Client: A phenylalanine sits on a target loop, with acidic residues on either side. That is our site on elongation factor Tu from Epilithonimonas, possibly a single domain of it, and the binder is an antibody Fv.

Target: MERKPDFKAQITYFSSYKSGLTSPFSSGFRCVLRFPFINKDFFCIQNYIDTELVFPGENVTTNISVLDNIKDLYKGLDFELFLNTVKIGEGVITEVYLSSSST

Starting Fv: VH: EVQLVESGGGLVKPGGSLRLSCAASGFTFSSYYMHWVRQTPEKRLEWVATIGNDGSNKYFPDSVKGRFTISRDNAKNSLYLQMNSLRAEDTAVYYCARGKRRGIKYISSVLEVWGQGTTVTVSS VL: DIVMTQTPLSLSVTPGQPASISCKSSQRLVDHNGRTHLNWYLQKPGQSPQLLIYYVSDRASGVPDRFSGSGSGTDFTLKISRVEAEDVGVYYCMQALRYPFTFGGGTKVEIK

How do they meet?

Consultant: That phenylalanine, target F55, lies against heavy S109 and light Y99 and F101. Heavy CDR3 runs along target D50 to L53, heavy Y33 and Y59 hydrogen-bond to target E58, and light CDR1 covers the loop around target P24. Numbering is sequential along each chain. All structures and binding outcomes here are computational estimates, and none has been measured.

Client: The starting design is our reference. What does light F101P do to the CDR3 ring's contact with target F55?

Consultant: Predicted affinity decreases sharply. No reliable pose emerges, so the new contacts are unknown. Proline removes the aromatic surface and may also distort the loop.

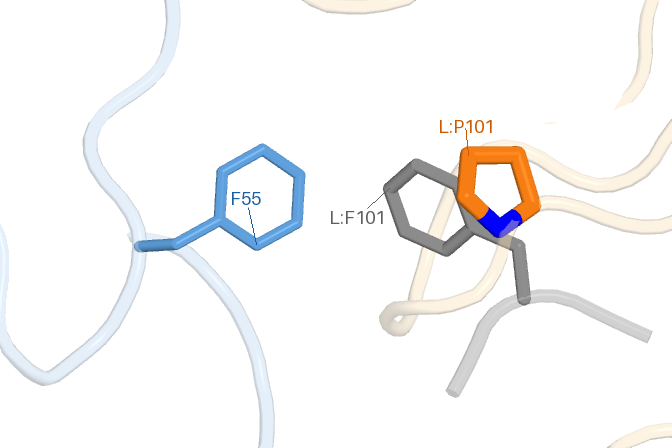
Light F101P beside target F55, with the old side chain gray, the new one orange and the target blue. In every panel, a dashed line is a polar contact in that particular model; only those that persist from model to model count as bonds in the text.

Client: Heavy S108, in CDR3, only grazes target L53 and F55. What about S108Y?

Consultant: This mutant is predicted to bind worse. Its placement is uncertain, but tyrosine may be too bulky for the space around the serine.

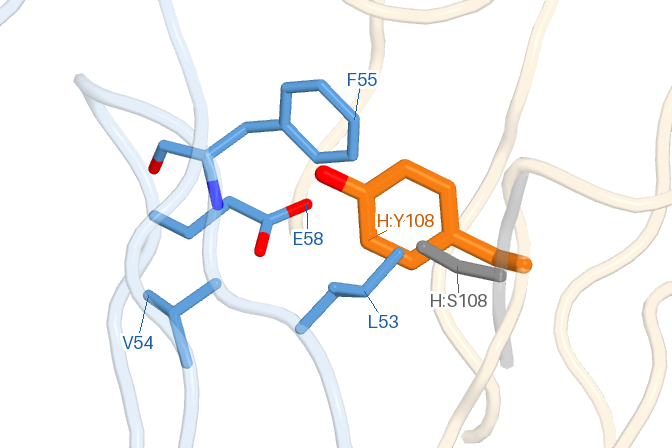
Heavy S108Y laid onto the earlier design's pose, near target L53, V54, F55 and E58.

Client: Heavy Y106 rests on target D50 and T51 and pairs its backbone with target D50 and E52. Light D31 touches target P24. How does heavy Y106N with light D31M fare?

Consultant: Predicted binding is greatly reduced, with no trustworthy pose. Asparagine could in principle keep the backbone bonds, so lost packing or altered loop shape may be responsible, but I can't separate the mutations.

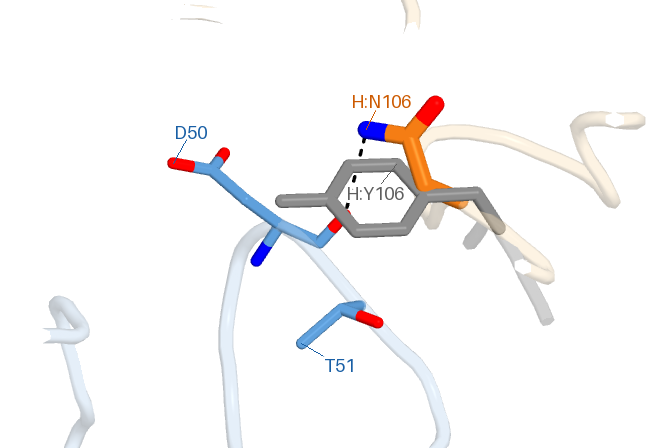
Heavy Y106N beside target D50 and T51.

Client: Suppose light D31I, at that same contact with target P24, comes with light Y55G, where the CDR2 tyrosine hydrogen-bonds to target E52?

Consultant: The modelled interface deteriorates severely, and the Fv can't be placed with confidence. Glycine cannot supply the tyrosine's bond. Both mutants with a hydrophobic residue at light 31 do badly, though each carries another change.

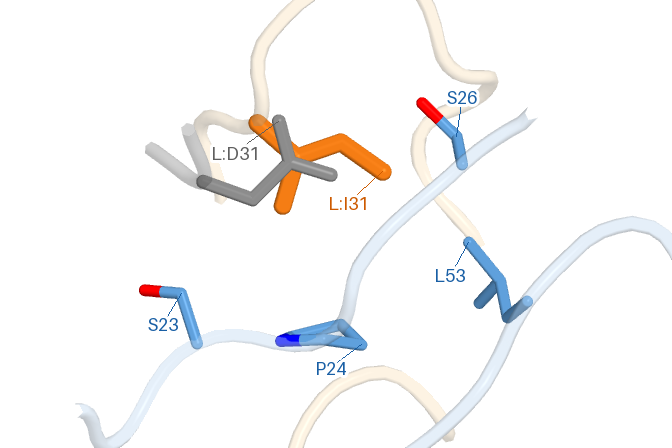
Light D31I among target S23, P24, S26 and L53.

Client: Light N33 lies against target S26 and bonds to its backbone, while light R98 leans on target T22. What follows from N33S with R98Q?

Consultant: Predicted affinity increases, and this becomes the reference. Light Q98 keeps the packing and adds a hydrogen bond to target T22, while light S33 just brushes target S26 and F29. Heavy N57 and Y59 lose their bonds to the target backbone. The new bond or the smaller CDR1 residue could explain the gain.

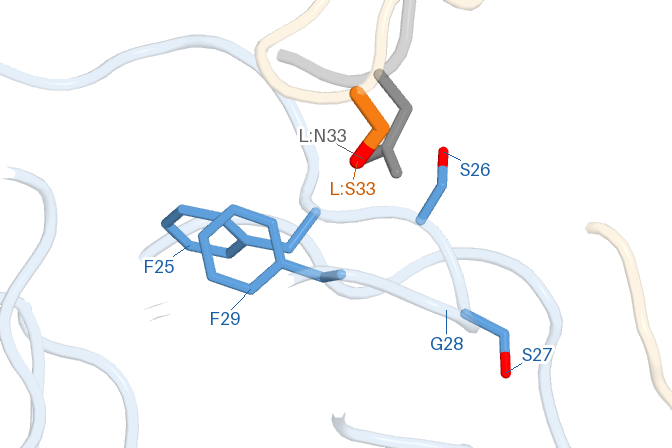
Light N33S beside the target stretch from F25 to F29.

Client: Heavy N57, in CDR2, packs against target E58. What if heavy N57S is paired with light S33E, replacing that lightly engaged serine?

Consultant: Predicted binding is essentially unchanged, so the reference stays. Heavy S57 hardly reaches target E58. Light E33 packs against target F29 and light R35 gains a salt bridge to target E52, but heavy K105 loses hydrogen bonds and light D31 leaves target P24. These shifts may cancel.

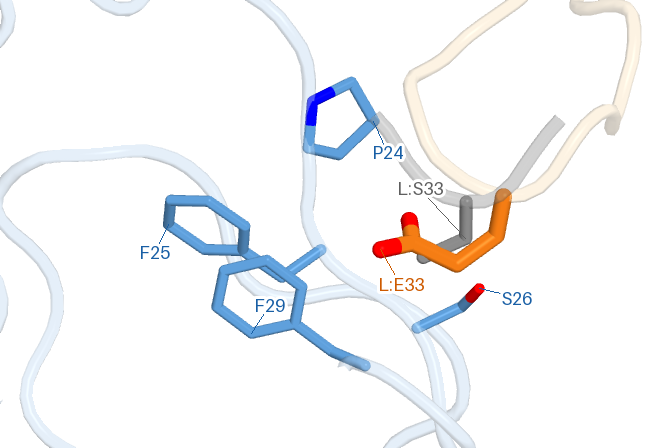
Light S33E near target P24, F25, S26 and F29.

Client: Heavy Y59 both touches and hydrogen-bonds to target E58. How about Y59R?

Consultant: Predicted affinity holds about level, and the tyrosine is kept. Arginine forms a salt bridge with target E58 and bonds to the backbone of target P56, but the ring's packing goes. It looks like an even trade.

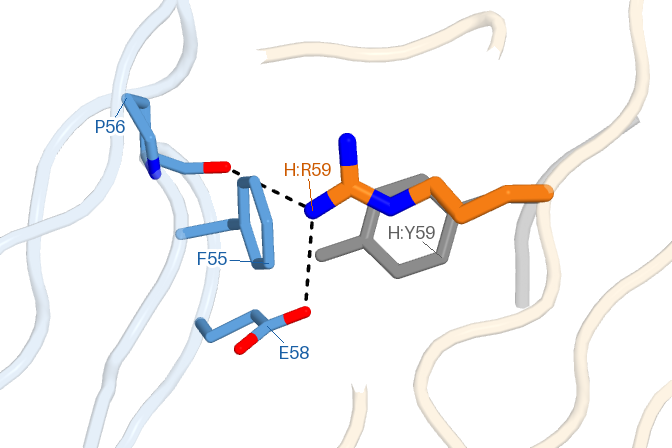
Heavy Y59R with target F55, P56 and E58.

Client: And heavy S109N, where serine sits against target F55?

Consultant: The modelled interface improves, giving a new reference. Asparagine contacts target L53 as well as F55. Its slightly longer reach probably fills the space better, even though light H37 loses contact with target L53.

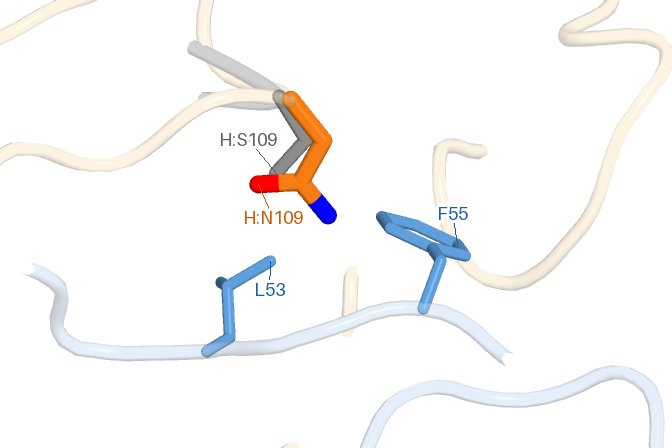
Heavy S109N beside target L53 and F55.

Client: Heavy R102 makes a salt bridge with target E52, and heavy S108 still skims target L53 and F55. What do R102K and S108T do together?

Consultant: Predicted binding is about the same, and neither is carried forward. Heavy K102 has no lasting contact, heavy T108 stays marginal, and light Y55 loses its bond to target E52. That suggests these links to E52 are dispensable here.

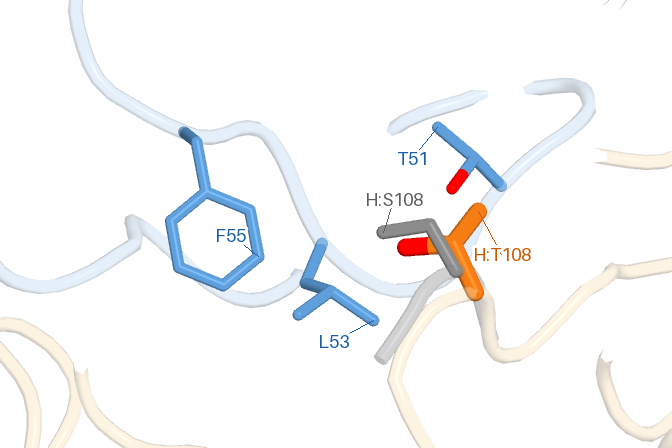
Heavy S108T near target T51, L53 and F55.

Client: What about heavy Y106R, replacing the ring that lies on target D50 and T51?

Consultant: It is predicted to bind better and becomes the reference. Arginine preserves the backbone bonds and the packing against target T51, and adds a salt bridge to target D50. Matching that charge without disturbing the backbone is the likely benefit.

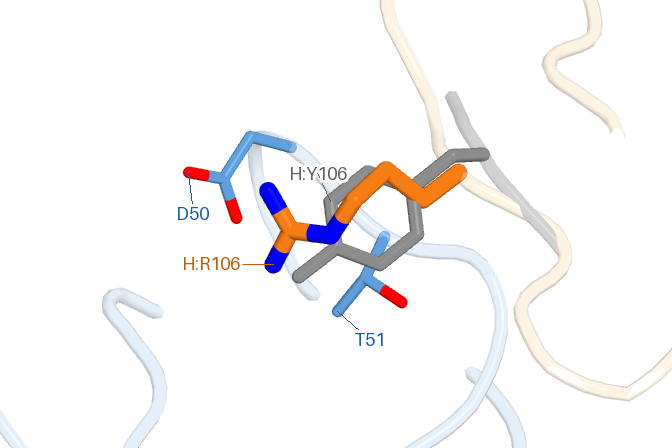
Heavy Y106R next to target D50 and T51.

Client: Light Y99 is another CDR3 ring against target F55. What happens with Y99S?

Consultant: Predicted affinity decreases. Serine makes no stable target contact, presumably because it is too short to reach the phenylalanine.

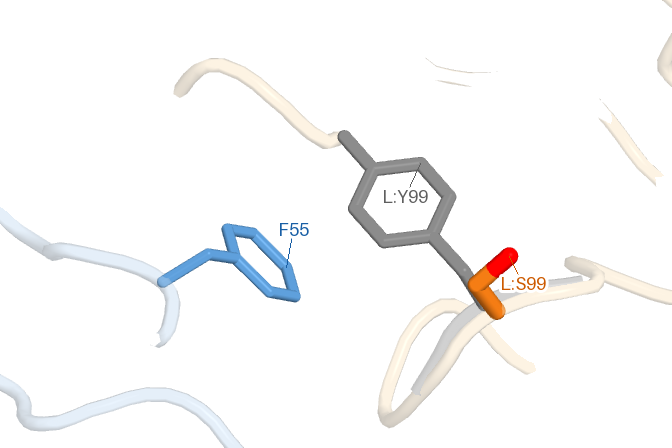
Light Y99S beside target F55.

Client: Now take heavy S108Y, at the edge of target L53 and F55, with light H37I, where histidine touches target P24.

Consultant: Predicted binding is reduced. Heavy Y108 packs against target L53 and F55 and hydrogen-bonds to target E58 and the F55 backbone. However, heavy I107 and N109 lose packing, and light I37 has no steady contact. The tyrosine may displace its neighbors, which fits its earlier result, though losing the histidine could also matter.

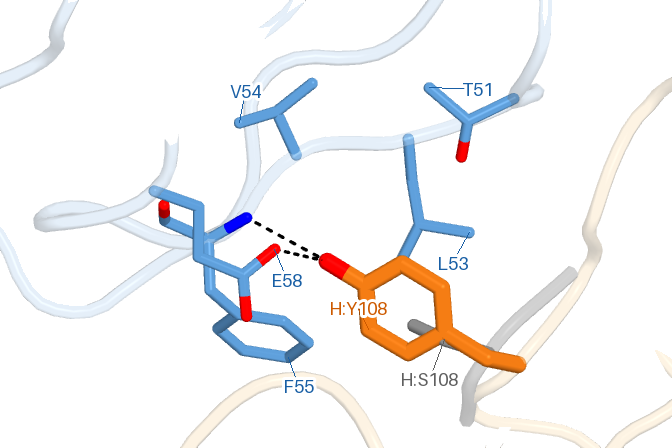
Heavy S108Y among target T51, L53, V54, F55 and E58.

Client: Heavy N109 contacts target L53 and F55, and light Y99 shares that phenylalanine. How does heavy N109W with light Y99H compare?

Consultant: It is predicted to bind far worse. Both new rings still touch target F55, but heavy 109 and I107 lose target L53, and heavy Y59 loses its bond to target E58. Crowding by tryptophan is plausible, although neither mutation is isolated.

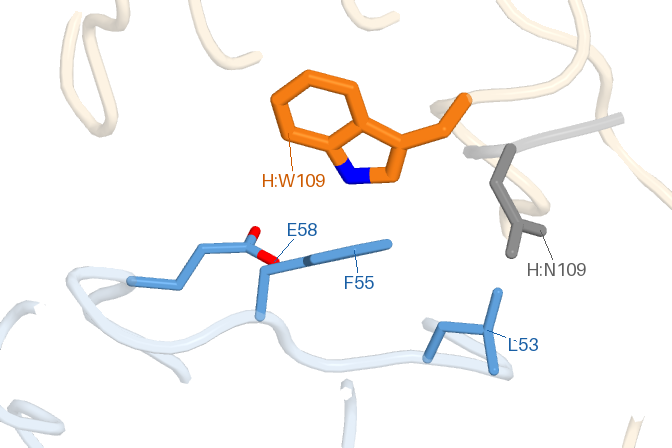
Heavy N109W with target L53, F55 and E58.

Client: Heavy N57 rests on target E58, and heavy R106 pairs with target D50. What about N57S plus R106Y?

Consultant: The modelled interface deteriorates. Heavy Y106 keeps the backbone bonds without the salt bridge, and heavy S57 scarcely meets target E58. Since Y106R helps alone and N57S appears in a neutral pair, the lost charge is the likelier cause.

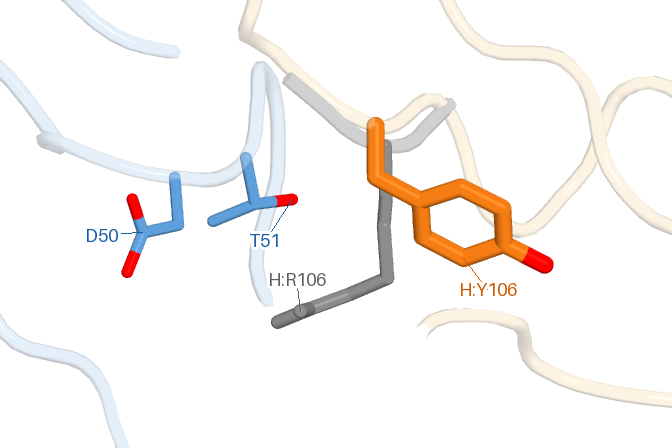
Heavy R106Y beside target D50 and T51.

Client: Returning to light F101 against target F55, how does F101L do?

Consultant: Predicted affinity decreases steeply. Leucine is hydrophobic yet keeps no consistent target contact. Taken with proline, this suggests that the position needs the reach and flat face of an aromatic ring.

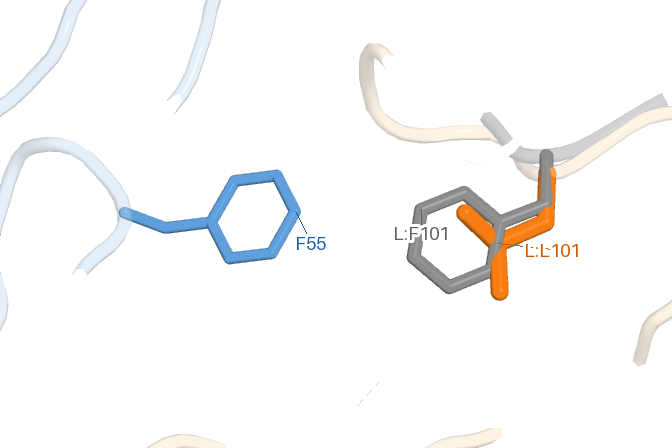
Light F101L next to target F55.

Client: Heavy I104 grazes target I49 and D50. Light S33 now packs against target S26 and F29 and bonds to the S26 backbone. What of heavy I104G with light S33N?

Consultant: That mutant is predicted to bind worse. Light N33 bonds to target S26 but gives up F29, and light D31 loses its own bond to target S26. Heavy G104 only brushes target D50, while heavy K105 and I107 lose some packing. Glycine may loosen the loop, or asparagine may fit less well.

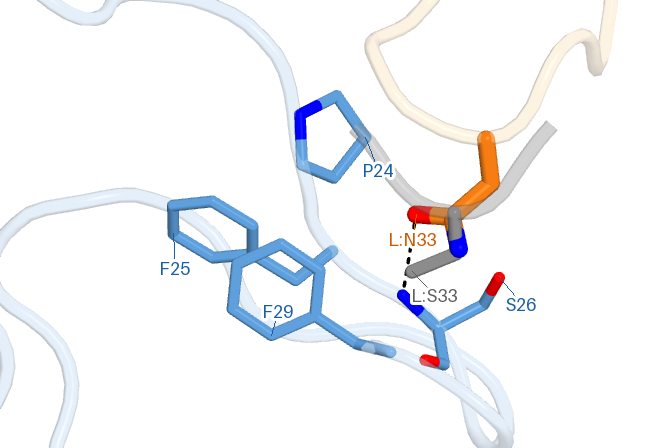
Light S33N near target P24, F25, S26 and F29.

Client: And heavy S108D, at the serine that skirts target L53 and F55?

Consultant: Predicted binding is effectively unchanged, so serine stays. Aspartate sits near the like charge of target E58, and the contacts don't explain why that is tolerated. Alongside threonine and tyrosine, it suggests that size matters more than charge here.

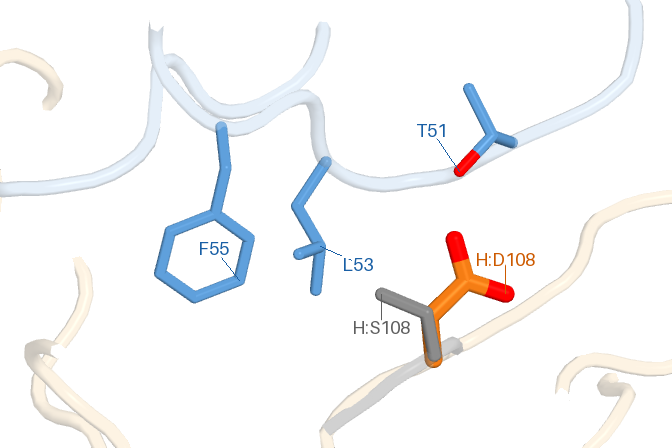
Heavy S108D beside target T51, L53 and F55.

Client: Which design comes out best overall?

Consultant: The one carrying heavy Y106R and S109N with light N33S and R98Q. Its predicted binding is greatly improved over the start, and its interface is modelled with confidence.

Final Fv: VH: EVQLVESGGGLVKPGGSLRLSCAASGFTFSSYYMHWVRQTPEKRLEWVATIGNDGSNKYFPDSVKGRFTISRDNAKNSLYLQMNSLRAEDTAVYYCARGKRRGIKRISNVLEVWGQGTTVTVSS VL: DIVMTQTPLSLSVTPGQPASISCKSSQRLVDHSGRTHLNWYLQKPGQSPQLLIYYVSDRASGVPDRFSGSGSGTDFTLKISRVEAEDVGVYYCMQALQYPFTFGGGTKVEIK

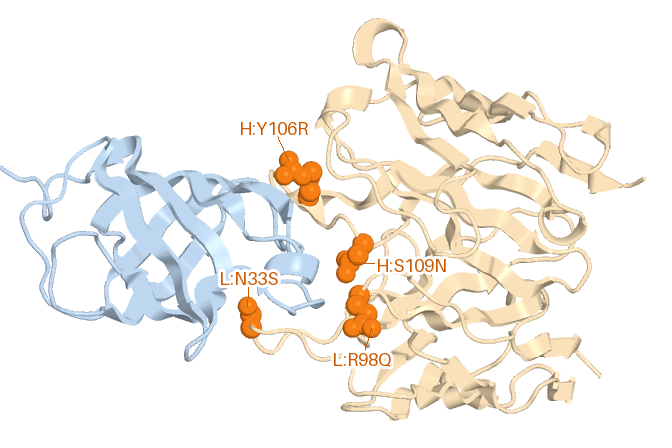
The whole final complex, with the target pale blue, the binder pale orange and side chains that differ from the start as orange spheres.

Client: So what does this target want from a binder?

Consultant: The predictions favor aromatic rings against target F55, above all light F101 and then light Y99, with a modest side chain such as asparagine at heavy 109 also reaching target L53. They favor heavy CDR3 pairing its backbone with target D50 to E52, and arginine at heavy 106 meeting the charge of target D50. Heavy Y33 and Y59 supply hydrogen bonds to target E58, and arginine at heavy 59 brings no clear gain. Light S33 and Q98 are favored as a pair along target T22 to F29.

They disfavor removing either ring beside target F55 or putting a bulky residue at heavy 108. With less certainty, because the mutations come in pairs, they also disfavor tryptophan at heavy 109, hydrophobic residues at light 31, and glycine at heavy 104 or light 55. Judge any added contact by what it costs its neighbors.